# Substitutions in a minibinder against an HTH merR-type domain-containing protein

The target was a bacterial HTH merR-type domain-containing protein.

Target sequence: MARITEGTLAIGEISRLVGLSQRTIRYYEEIGLLHSVRRIENGKRVYTDHDVRRLKFINRLKVLGLSLAEMVELEKIYRKQRNNREILPKLLEILDERAAQIDERVSQLVALKKEIREYQQRLRNKVLDGANQEEPGTTGEEMHT

Starting binder sequence: SAEEAKKQLAKDFIQVLYYAYLYFGEEFDGEQAEEQQAEVEELANLVGRKYFGKDVNLEDFAQ

Predicted structure:
Amino acid sequence: MARITEGTLAIGEISRLVGLSQRTIRYYEEIGLLHSVRRIENGKRVYTDHDVRRLKFINRLKVLGLSLAEMVELEKIYRKQRNNREILPKLLEILDERAAQIDERVSQLVALKKEIREYQQRLRNKVLDGANQEEPGTTGEEMHT
Amino acid sequence: SAEEAKKQLAKDFIQVLYYAYLYFGEEFDGEQAEEQQAEVEELANLVGRKYFGKDVNLEDFAQ
């Protein structure tokens, strides 16, 4: 039974809204990432708009590349301090680290692309130079630098 | 390209800040909420200036 207009949601409703399985949502509750408000209806859990926003926040942290362990650690810090003093600087560190990793990965790919292009050019040059020679002896060309 | 990937990373980061902004509006009273929300906005603008050359409006990052 959906109760969106009353500020409460059944687990199936919140599961659909945030794109997470019901098992995942329950697991997040078990490990402390989500602290749902309980509503007693035959022992069933109910969720609020706050829980939707919290789960969407968690989904965004996953996009940034945080592990569940890192997210649990941030939640513990936030619950203890209930302010931005430690959380925002940590998030900024993560952003800076990810940006640096992107730069490094691109540098590696550029180097690989250069190696591949140099190999292709050497192969083309050997094929052209070998056009007047026996065919089998020219297929093992080395990369030209 | 690295620049495109970093801009997408910055967008994702600012979306995290948007949800933090909403969270602080729920968890604190008016003055405390405003102080925490201002810190979140300041960080969002710092990231916006670094990656997009301008301040940002957090509401543009709602999903």
């Amino acid at each position: 039974m959906a109760r969106i207009t009353e500020g409460t949601l059944a687990i199936g409703e919140i599961s659909r809204l945030v794109g997470l399985s019901q098992r995942t949502i329950r697991y997040y509750e078990e490990i402390g990432l989500l602290h749902s408000v309980r509503r007693i209806e035959n022992g069933k859990r109910v969720y609020t708009d706050h829980d939707v926003r919290r789960l969407k926040f968690i989904n965004r942290l996953k996009v940034l590349g945080l592990s569940l362990a890192e997210m649990v650690e941030l939640e513990k810090i936030y619950r203890k301090q209930r302010n931005n003093r430690e959380i925002l600087p940590k998030l900024l560190e993560i952003l800076d680290e990810r940006a640096a990793q992107i730069d490094e990965r691109v540098s590696q790919l550029v180097a690989l692309k250069k190696e591949i292009r140099e190999y292709q050019q050497r192969l083309r040059n050997k094929v052209l130079d070998g056009a007047n020679q026996e065919e089998p002896g020219t297929t093992g060309e080395e990369m030209h630098t | 390209s690295a620049e495109e990937a970093k801009k997408q990373l910055a967008k994702d980061f600012i979306q995290v800040l948007y949800y933090a902004y909403l969270y602080f509006g729920e968890e604190f009273d008016g003055e405390q909420a405003e102080e925490q929300q201002a810190e979140v906005e300041e960080l969002a603008n710092l990231v916006g200036r670094k990656y997009f050359g301008k301040d940002v409006n957090l509401e543009d990052f709602a999903q």

All structures and outcomes reported here came from computational prediction, and none was measured.

## Round 1: Q36N

The predicted effect of Q36N was to leave binding about as it was. The starting design could not be placed reliably on the target, so Gln36, in the binder's second helix, offered no contacts for comparison. Asn36 rested against target Asn84 and hydrogen-bonded to it through the binder backbone. The starting design remained the current lead.

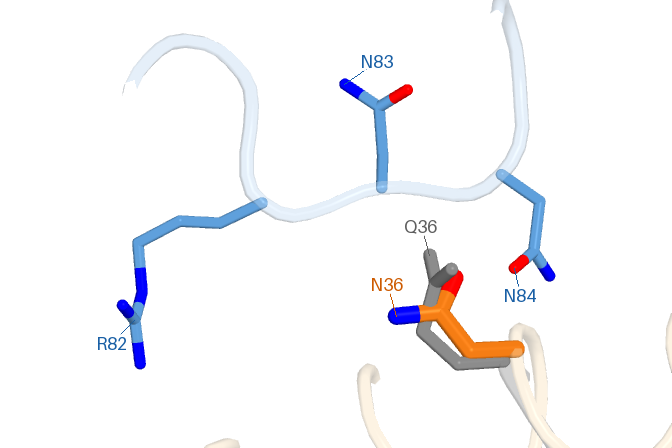
Q36N is shown with the old side chain in gray, the new one in orange, and target Arg82, Asn83 and Asn84 in blue. Here and below, any dashes link polar atoms that lie close in one sampled model; the text goes by what most predictions agree on, which may be fewer bonds.

## Round 2: Q36S

In silico, Q36S did not appreciably alter affinity for the target. With the smaller serine, the binder still lacked a dependable binding mode, leaving no contacts to interpret. The substitution was not kept.

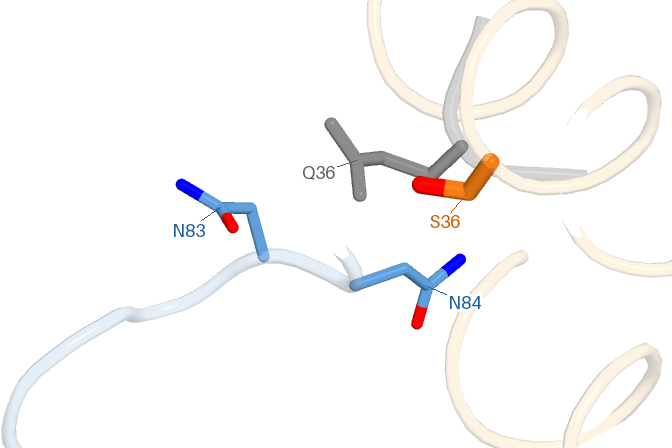
Q36S is shown beside target Asn83 and Asn84.

## Round 3: F24Q

The predicted affinity conferred by F24Q exceeded that of the current lead. Contacts for Phe24, in the binder's first helix, had been uncertain, whereas Gln24 formed a hydrogen bond with Asn84 in a target loop. An amide can pair with asparagine in a way that a phenyl ring cannot, which may have helped settle the binder in place. This variant became the current lead.

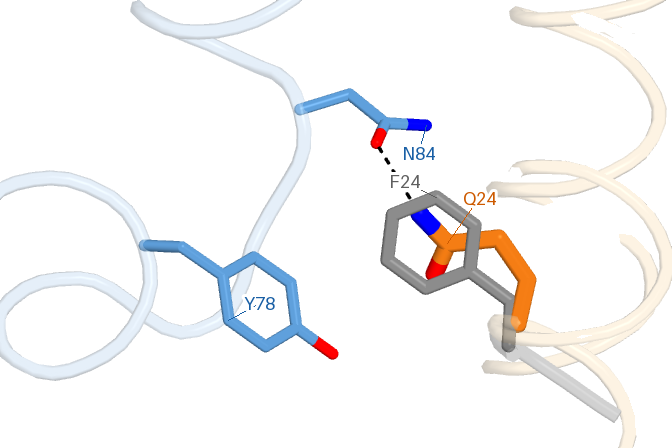
F24Q is shown with target Tyr78 and Asn84.

## Round 4: E27W

The E27W variant showed reduced binding in the model. Glu27, at the end of the binder's first helix, had made a hydrogen bond to target His50 and a salt bridge to target Arg82. Trp27 instead lay against target Phe57, Leu74, Tyr78, Ile87 and Leu91.

Binder Ala20 and Gln36 gained contacts, but binder Val16, Tyr19 and Tyr23 lost theirs with target Phe57, Lys56 and Tyr78, respectively. The bulky ring probably reached this hydrophobic surface at the expense of the polar links and the seating of the helix. Glu27 was retained.

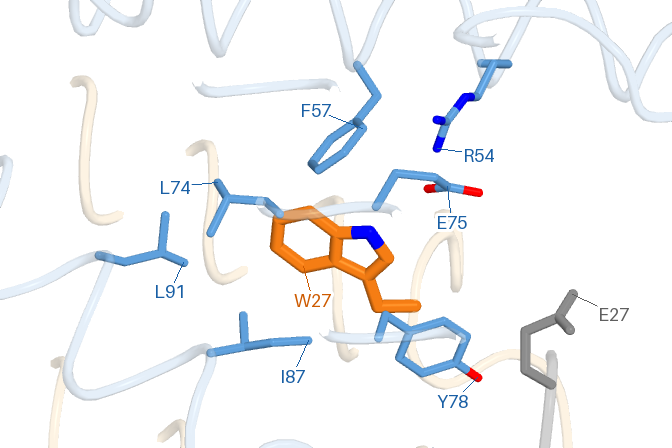
E27W is shown with the old binder laid onto the new pose, among target Arg54, Phe57, Leu74, Glu75, Tyr78, Ile87 and Leu91.

## Round 5: F28D

After F28D, the binder was predicted to bind more loosely. Phe28, in the loop between the binder's helices, had leaned on target Arg82, and the Asp28 variant could not be positioned with confidence. Although aspartate can pair with arginine, a broad aromatic face apparently suited this site better. The substitution was dropped.

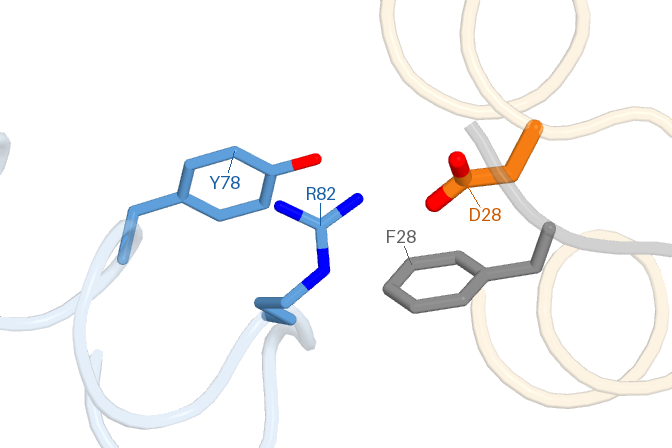
F28D is shown near target Tyr78 and Arg82.

## Round 6: F13Y

The computed effect of F13Y was to weaken binding greatly. Phe13, in the binder's first helix, had nestled among target Leu64, Leu91, Leu92 and Leu95, whereas Tyr13 gave no reliable arrangement of the complex. Tyrosine adds only a hydroxyl, but burying that polar group among leucines was probably costly. Phe13 stayed.

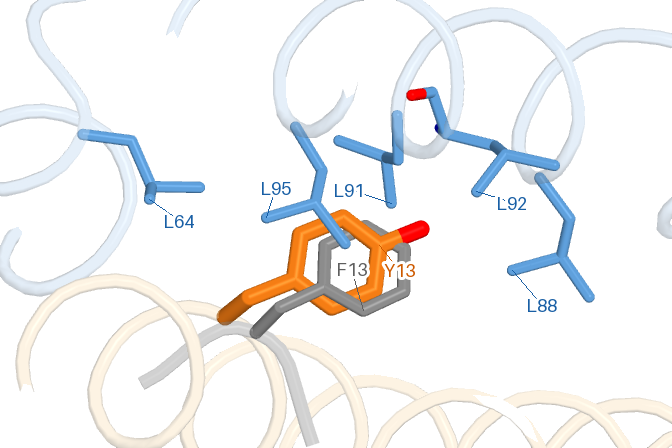
F13Y is shown among target Leu64, Leu88, Leu91, Leu92 and Leu95.

## Round 7: A20L

In silico, A20L raised affinity for the target by a large margin. Ala20, in the binder's first helix, had only grazed target Phe57, while Leu20 reached the ring of target Tyr78. Binder Gln36 also gained a hydrogen bond and close contact with target Asn84. The larger nonpolar side chain likely filled space that alanine had left empty. The current lead now carried F24Q and A20L.

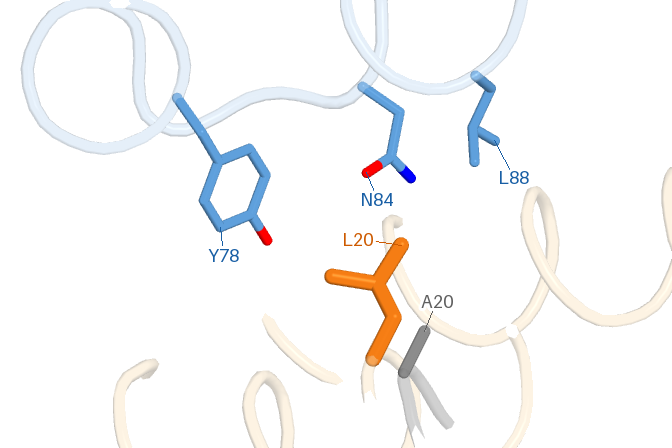
A20L is shown with target Tyr78, Asn84 and Leu88.

## Round 8: V40I

The modelled affinity with V40I trailed that of the current lead. Both side chains touched target Leu88 from the binder's second helix. However, binder Gln24 and Gln36 lost hydrogen bonds to target Asn84, and binder Gln32 lost its bond to the backbone of target Arg82. The added bulk may have nudged the binder away from that loop, and Val40 was kept.

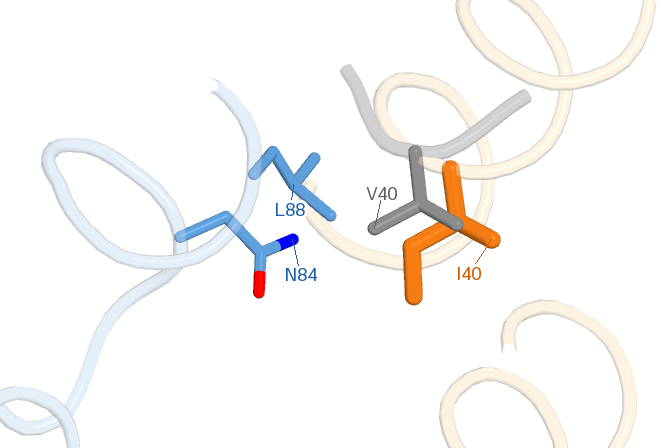
V40I is shown beside target Asn84 and Leu88.

## Round 9: V16E

The V16E variant showed sharply reduced predicted binding. Val16, in the binder's first helix, had fitted against target Phe57, Arg60, Leu61 and Leu64. Glu16 formed a salt bridge with Arg60 and still touched Leu64, but gave up Phe57 and Leu61. Binder Tyr19 also lost contact with target Phe57. The charge pair apparently could not repay the cost of placing a carboxylate in a largely hydrophobic site, and the substitution was discarded.

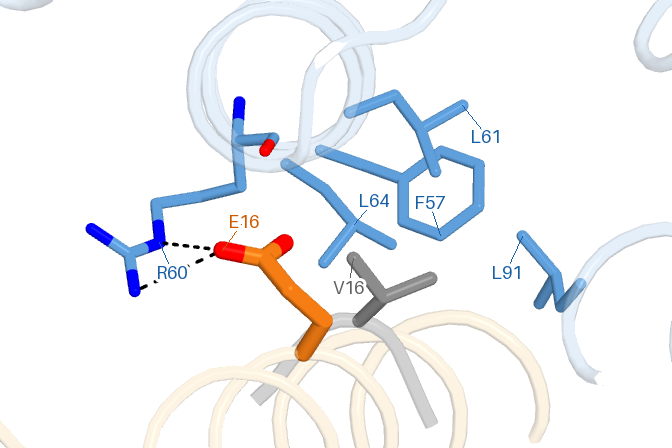
V16E is shown among target Phe57, Arg60, Leu61, Leu64 and Leu91.

## Round 10: L43V

After L43V, the binder was expected to bind much as before. Leu43, in the binder's second helix, had spanned target Leu88 and Leu92, while the shorter valine reached only Leu92. Binder Gln36 traded contacts with target Asn84 for a hydrogen bond to the backbone of target Arg82. A smaller hydrophobic residue thus seemed tolerable here, but the current lead was unchanged.

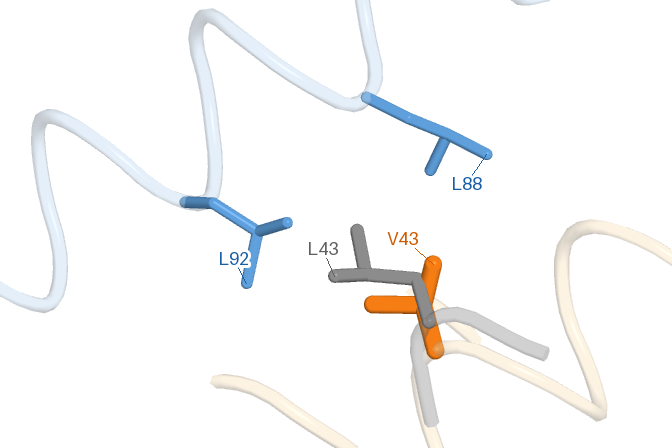
L43V is shown with target Leu88 and Leu92.

## Round 11: F13Y

The predicted effect of F13Y, now tested alongside Leu20, was again to weaken binding severely. This time binder Tyr13 contacted the same target leucines as Phe13 and hydrogen-bonded to the backbone of target Leu91 and Leu92, while binder Leu43 lost its contact with Leu92. Backbone groups within a helix generally have partners already, so the new bonds probably did little to offset removing the hydroxyl from water. Phe13 was again retained.

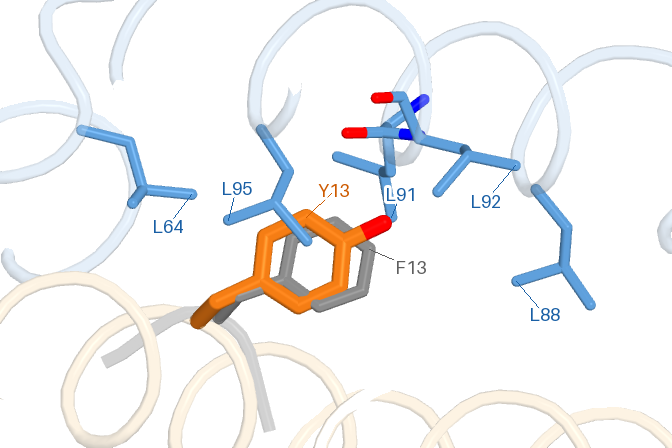
F13Y is shown with target Leu64, Leu88, Leu91, Leu92 and Leu95.

## Round 12: D12Y

In silico, D12Y left affinity essentially unaltered. Asp12, in the binder's first helix, had touched target Val63, and Tyr12 reached target Arg60 as well. Among other shifts, binder Tyr19 lost its own contact with Arg60, so gains and losses may have cancelled. The substitution was not carried forward.

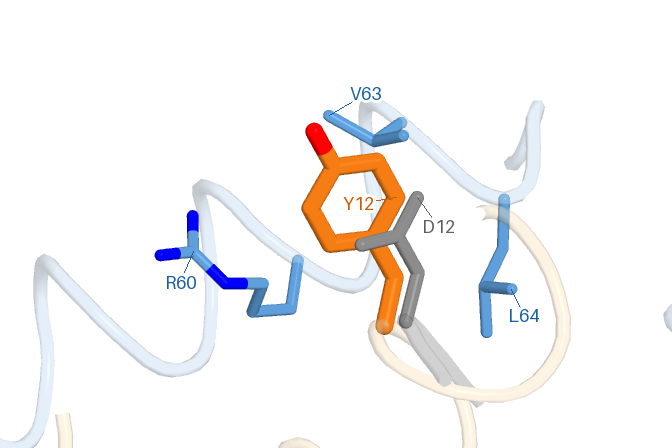
D12Y is shown near target Arg60, Val63 and Leu64.

## Round 13: A5W

The computed affinity conferred by A5W roughly equalled that of the current lead. Ala5, near the binder's N-terminus, had met target Ile102, and Trp5 extended across target Arg105 and Val106 too. The contacts did not explain why this wider coverage brought no benefit. Ala5 stayed.

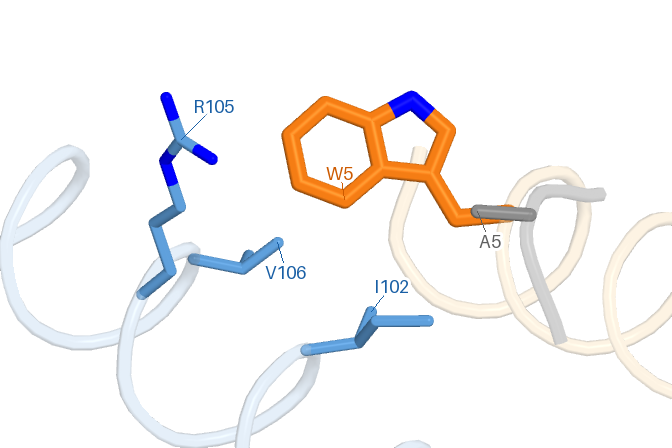
A5W is shown beside target Ile102, Arg105 and Val106.

## Round 14: E39T

The E39T variant showed weaker modelled binding. Both Glu39 and Thr39, in the binder's second helix, hydrogen-bonded to target Asn84. Elsewhere, binder Leu20 shifted from target Tyr78 to Phe57, and binder Gln24 and Gln32 lost hydrogen bonds to target Tyr78 and the Arg82 backbone, respectively. Binder Glu27 gained a salt bridge with Arg82. Threonine is short, β-branched and less suited to helices, so it may have disturbed the fit around the target loop. Glu39 was kept.

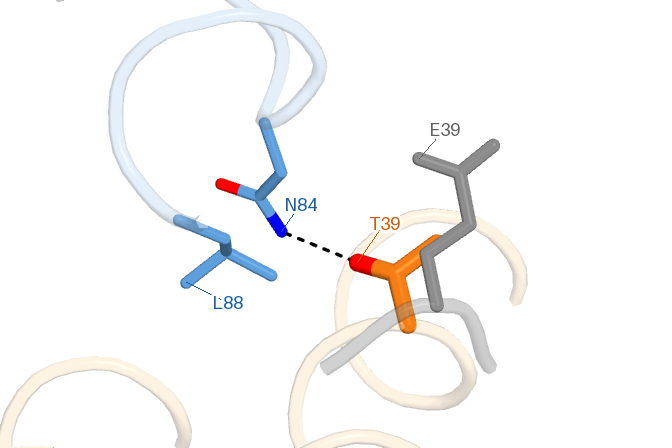
E39T is shown with target Asn84 and Leu88.

## Round 15: F13L

After F13L, the binder was predicted to hold the target about as tightly as before. Leu13 preserved the contacts with target Leu64, Leu91 and Leu95 but not Leu92, and binder Tyr51 gained contact with Leu95. Together with the tyrosine results, this suggested that the site needed a nonpolar side chain, though not necessarily a ring. The current lead kept Phe13.

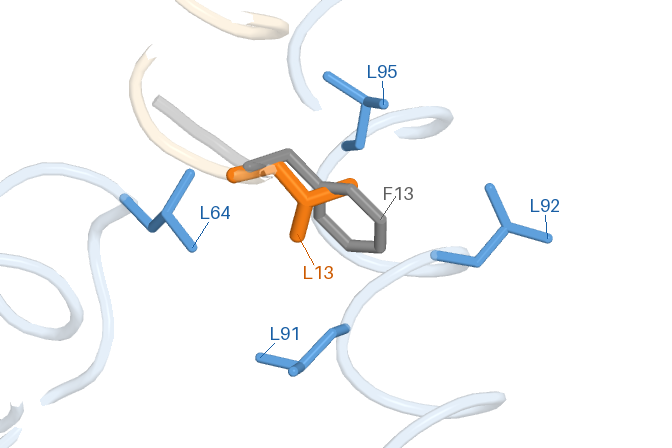
F13L is shown among target Leu64, Leu91, Leu92 and Leu95.

## Round 16: Q36T

The modelled effect of Q36T on binding was negligible. Binder Gln36 had lain against target Asn83 and Asn84, with its side chain hydrogen-bonded to the latter. Thr36 lacked those side-chain bonds but still touched Asn84 and bonded to it through the binder backbone. As with asparagine and serine earlier, side-chain identity seemed to matter little, and Gln36 remained.

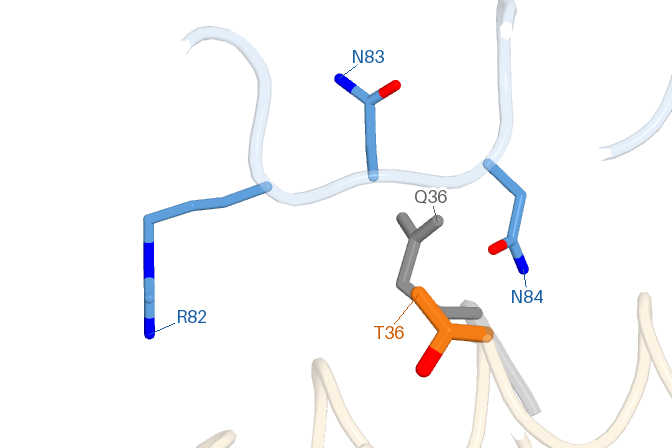
Q36T is shown beside target Arg82, Asn83 and Asn84.

## Round 17: Y23L

In silico, Y23L raised affinity for the target. Tyr23, in the binder's first helix, had rested on target Tyr78, whereas Leu23 settled against target Arg53, Arg54 and Phe57. Binder Leu22 also gained contact with Arg53. Leucine plausibly fitted the phenyl ring and the aliphatic arginine stems well enough to outweigh hydrogen bonds lost from binder Gln24 to target Tyr78 and from binder Gln36 to target Asn84. The substitution was adopted.

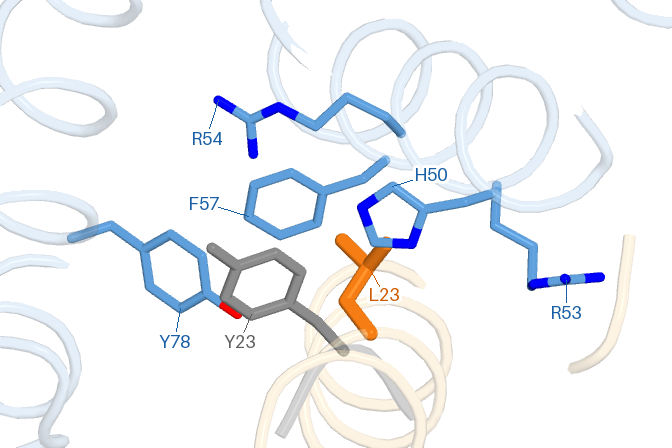
Y23L is shown with target His50, Arg53, Arg54, Phe57 and Tyr78.

## Final design and target preferences

The best design combined A20L, Y23L and F24Q, and its predicted binding far surpassed that of the starting design.

Final binder sequence: SAEEAKKQLAKDFIQVLYYLYLLQGEEFDGEQAEEQQAEVEELANLVGRKYFGKDVNLEDFAQ

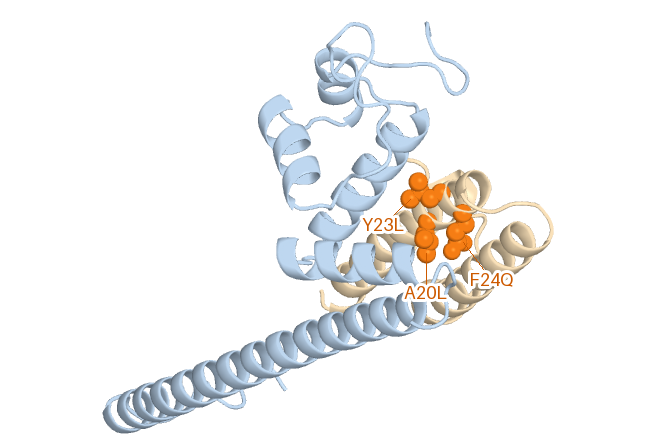
The whole final complex is shown with the target in pale blue, the binder in pale orange, and side chains that differ from the start as orange spheres.

The predictions favored a nonpolar face along the binder's first helix. This meant phenylalanine or leucine at 13 for the target's leucine cluster, valine at 16, and leucines at 20 and 23 around target Phe57. Binder Leu9 and Tyr19 extended this face but were not varied. On the second helix, valine was preferred to isoleucine at 40, while either leucine or valine served at 43.

Around this core, the models favored binder Gln24 and Glu39 beside target Asn84, binder Glu27 near target His50, and binder Phe28 against target Tyr78 and Arg82. Binder positions 5, 12 and 36 tolerated the substitutions tried without benefiting from them.

The predictions argued against a hydroxyl at binder position 13, a negative charge at 16 or 28, tryptophan at 27, threonine at 39 and extra bulk at 40. Within the hydrophobic core, they preferred a well-fitting nonpolar side chain even when a polar replacement made a new hydrogen bond or salt bridge.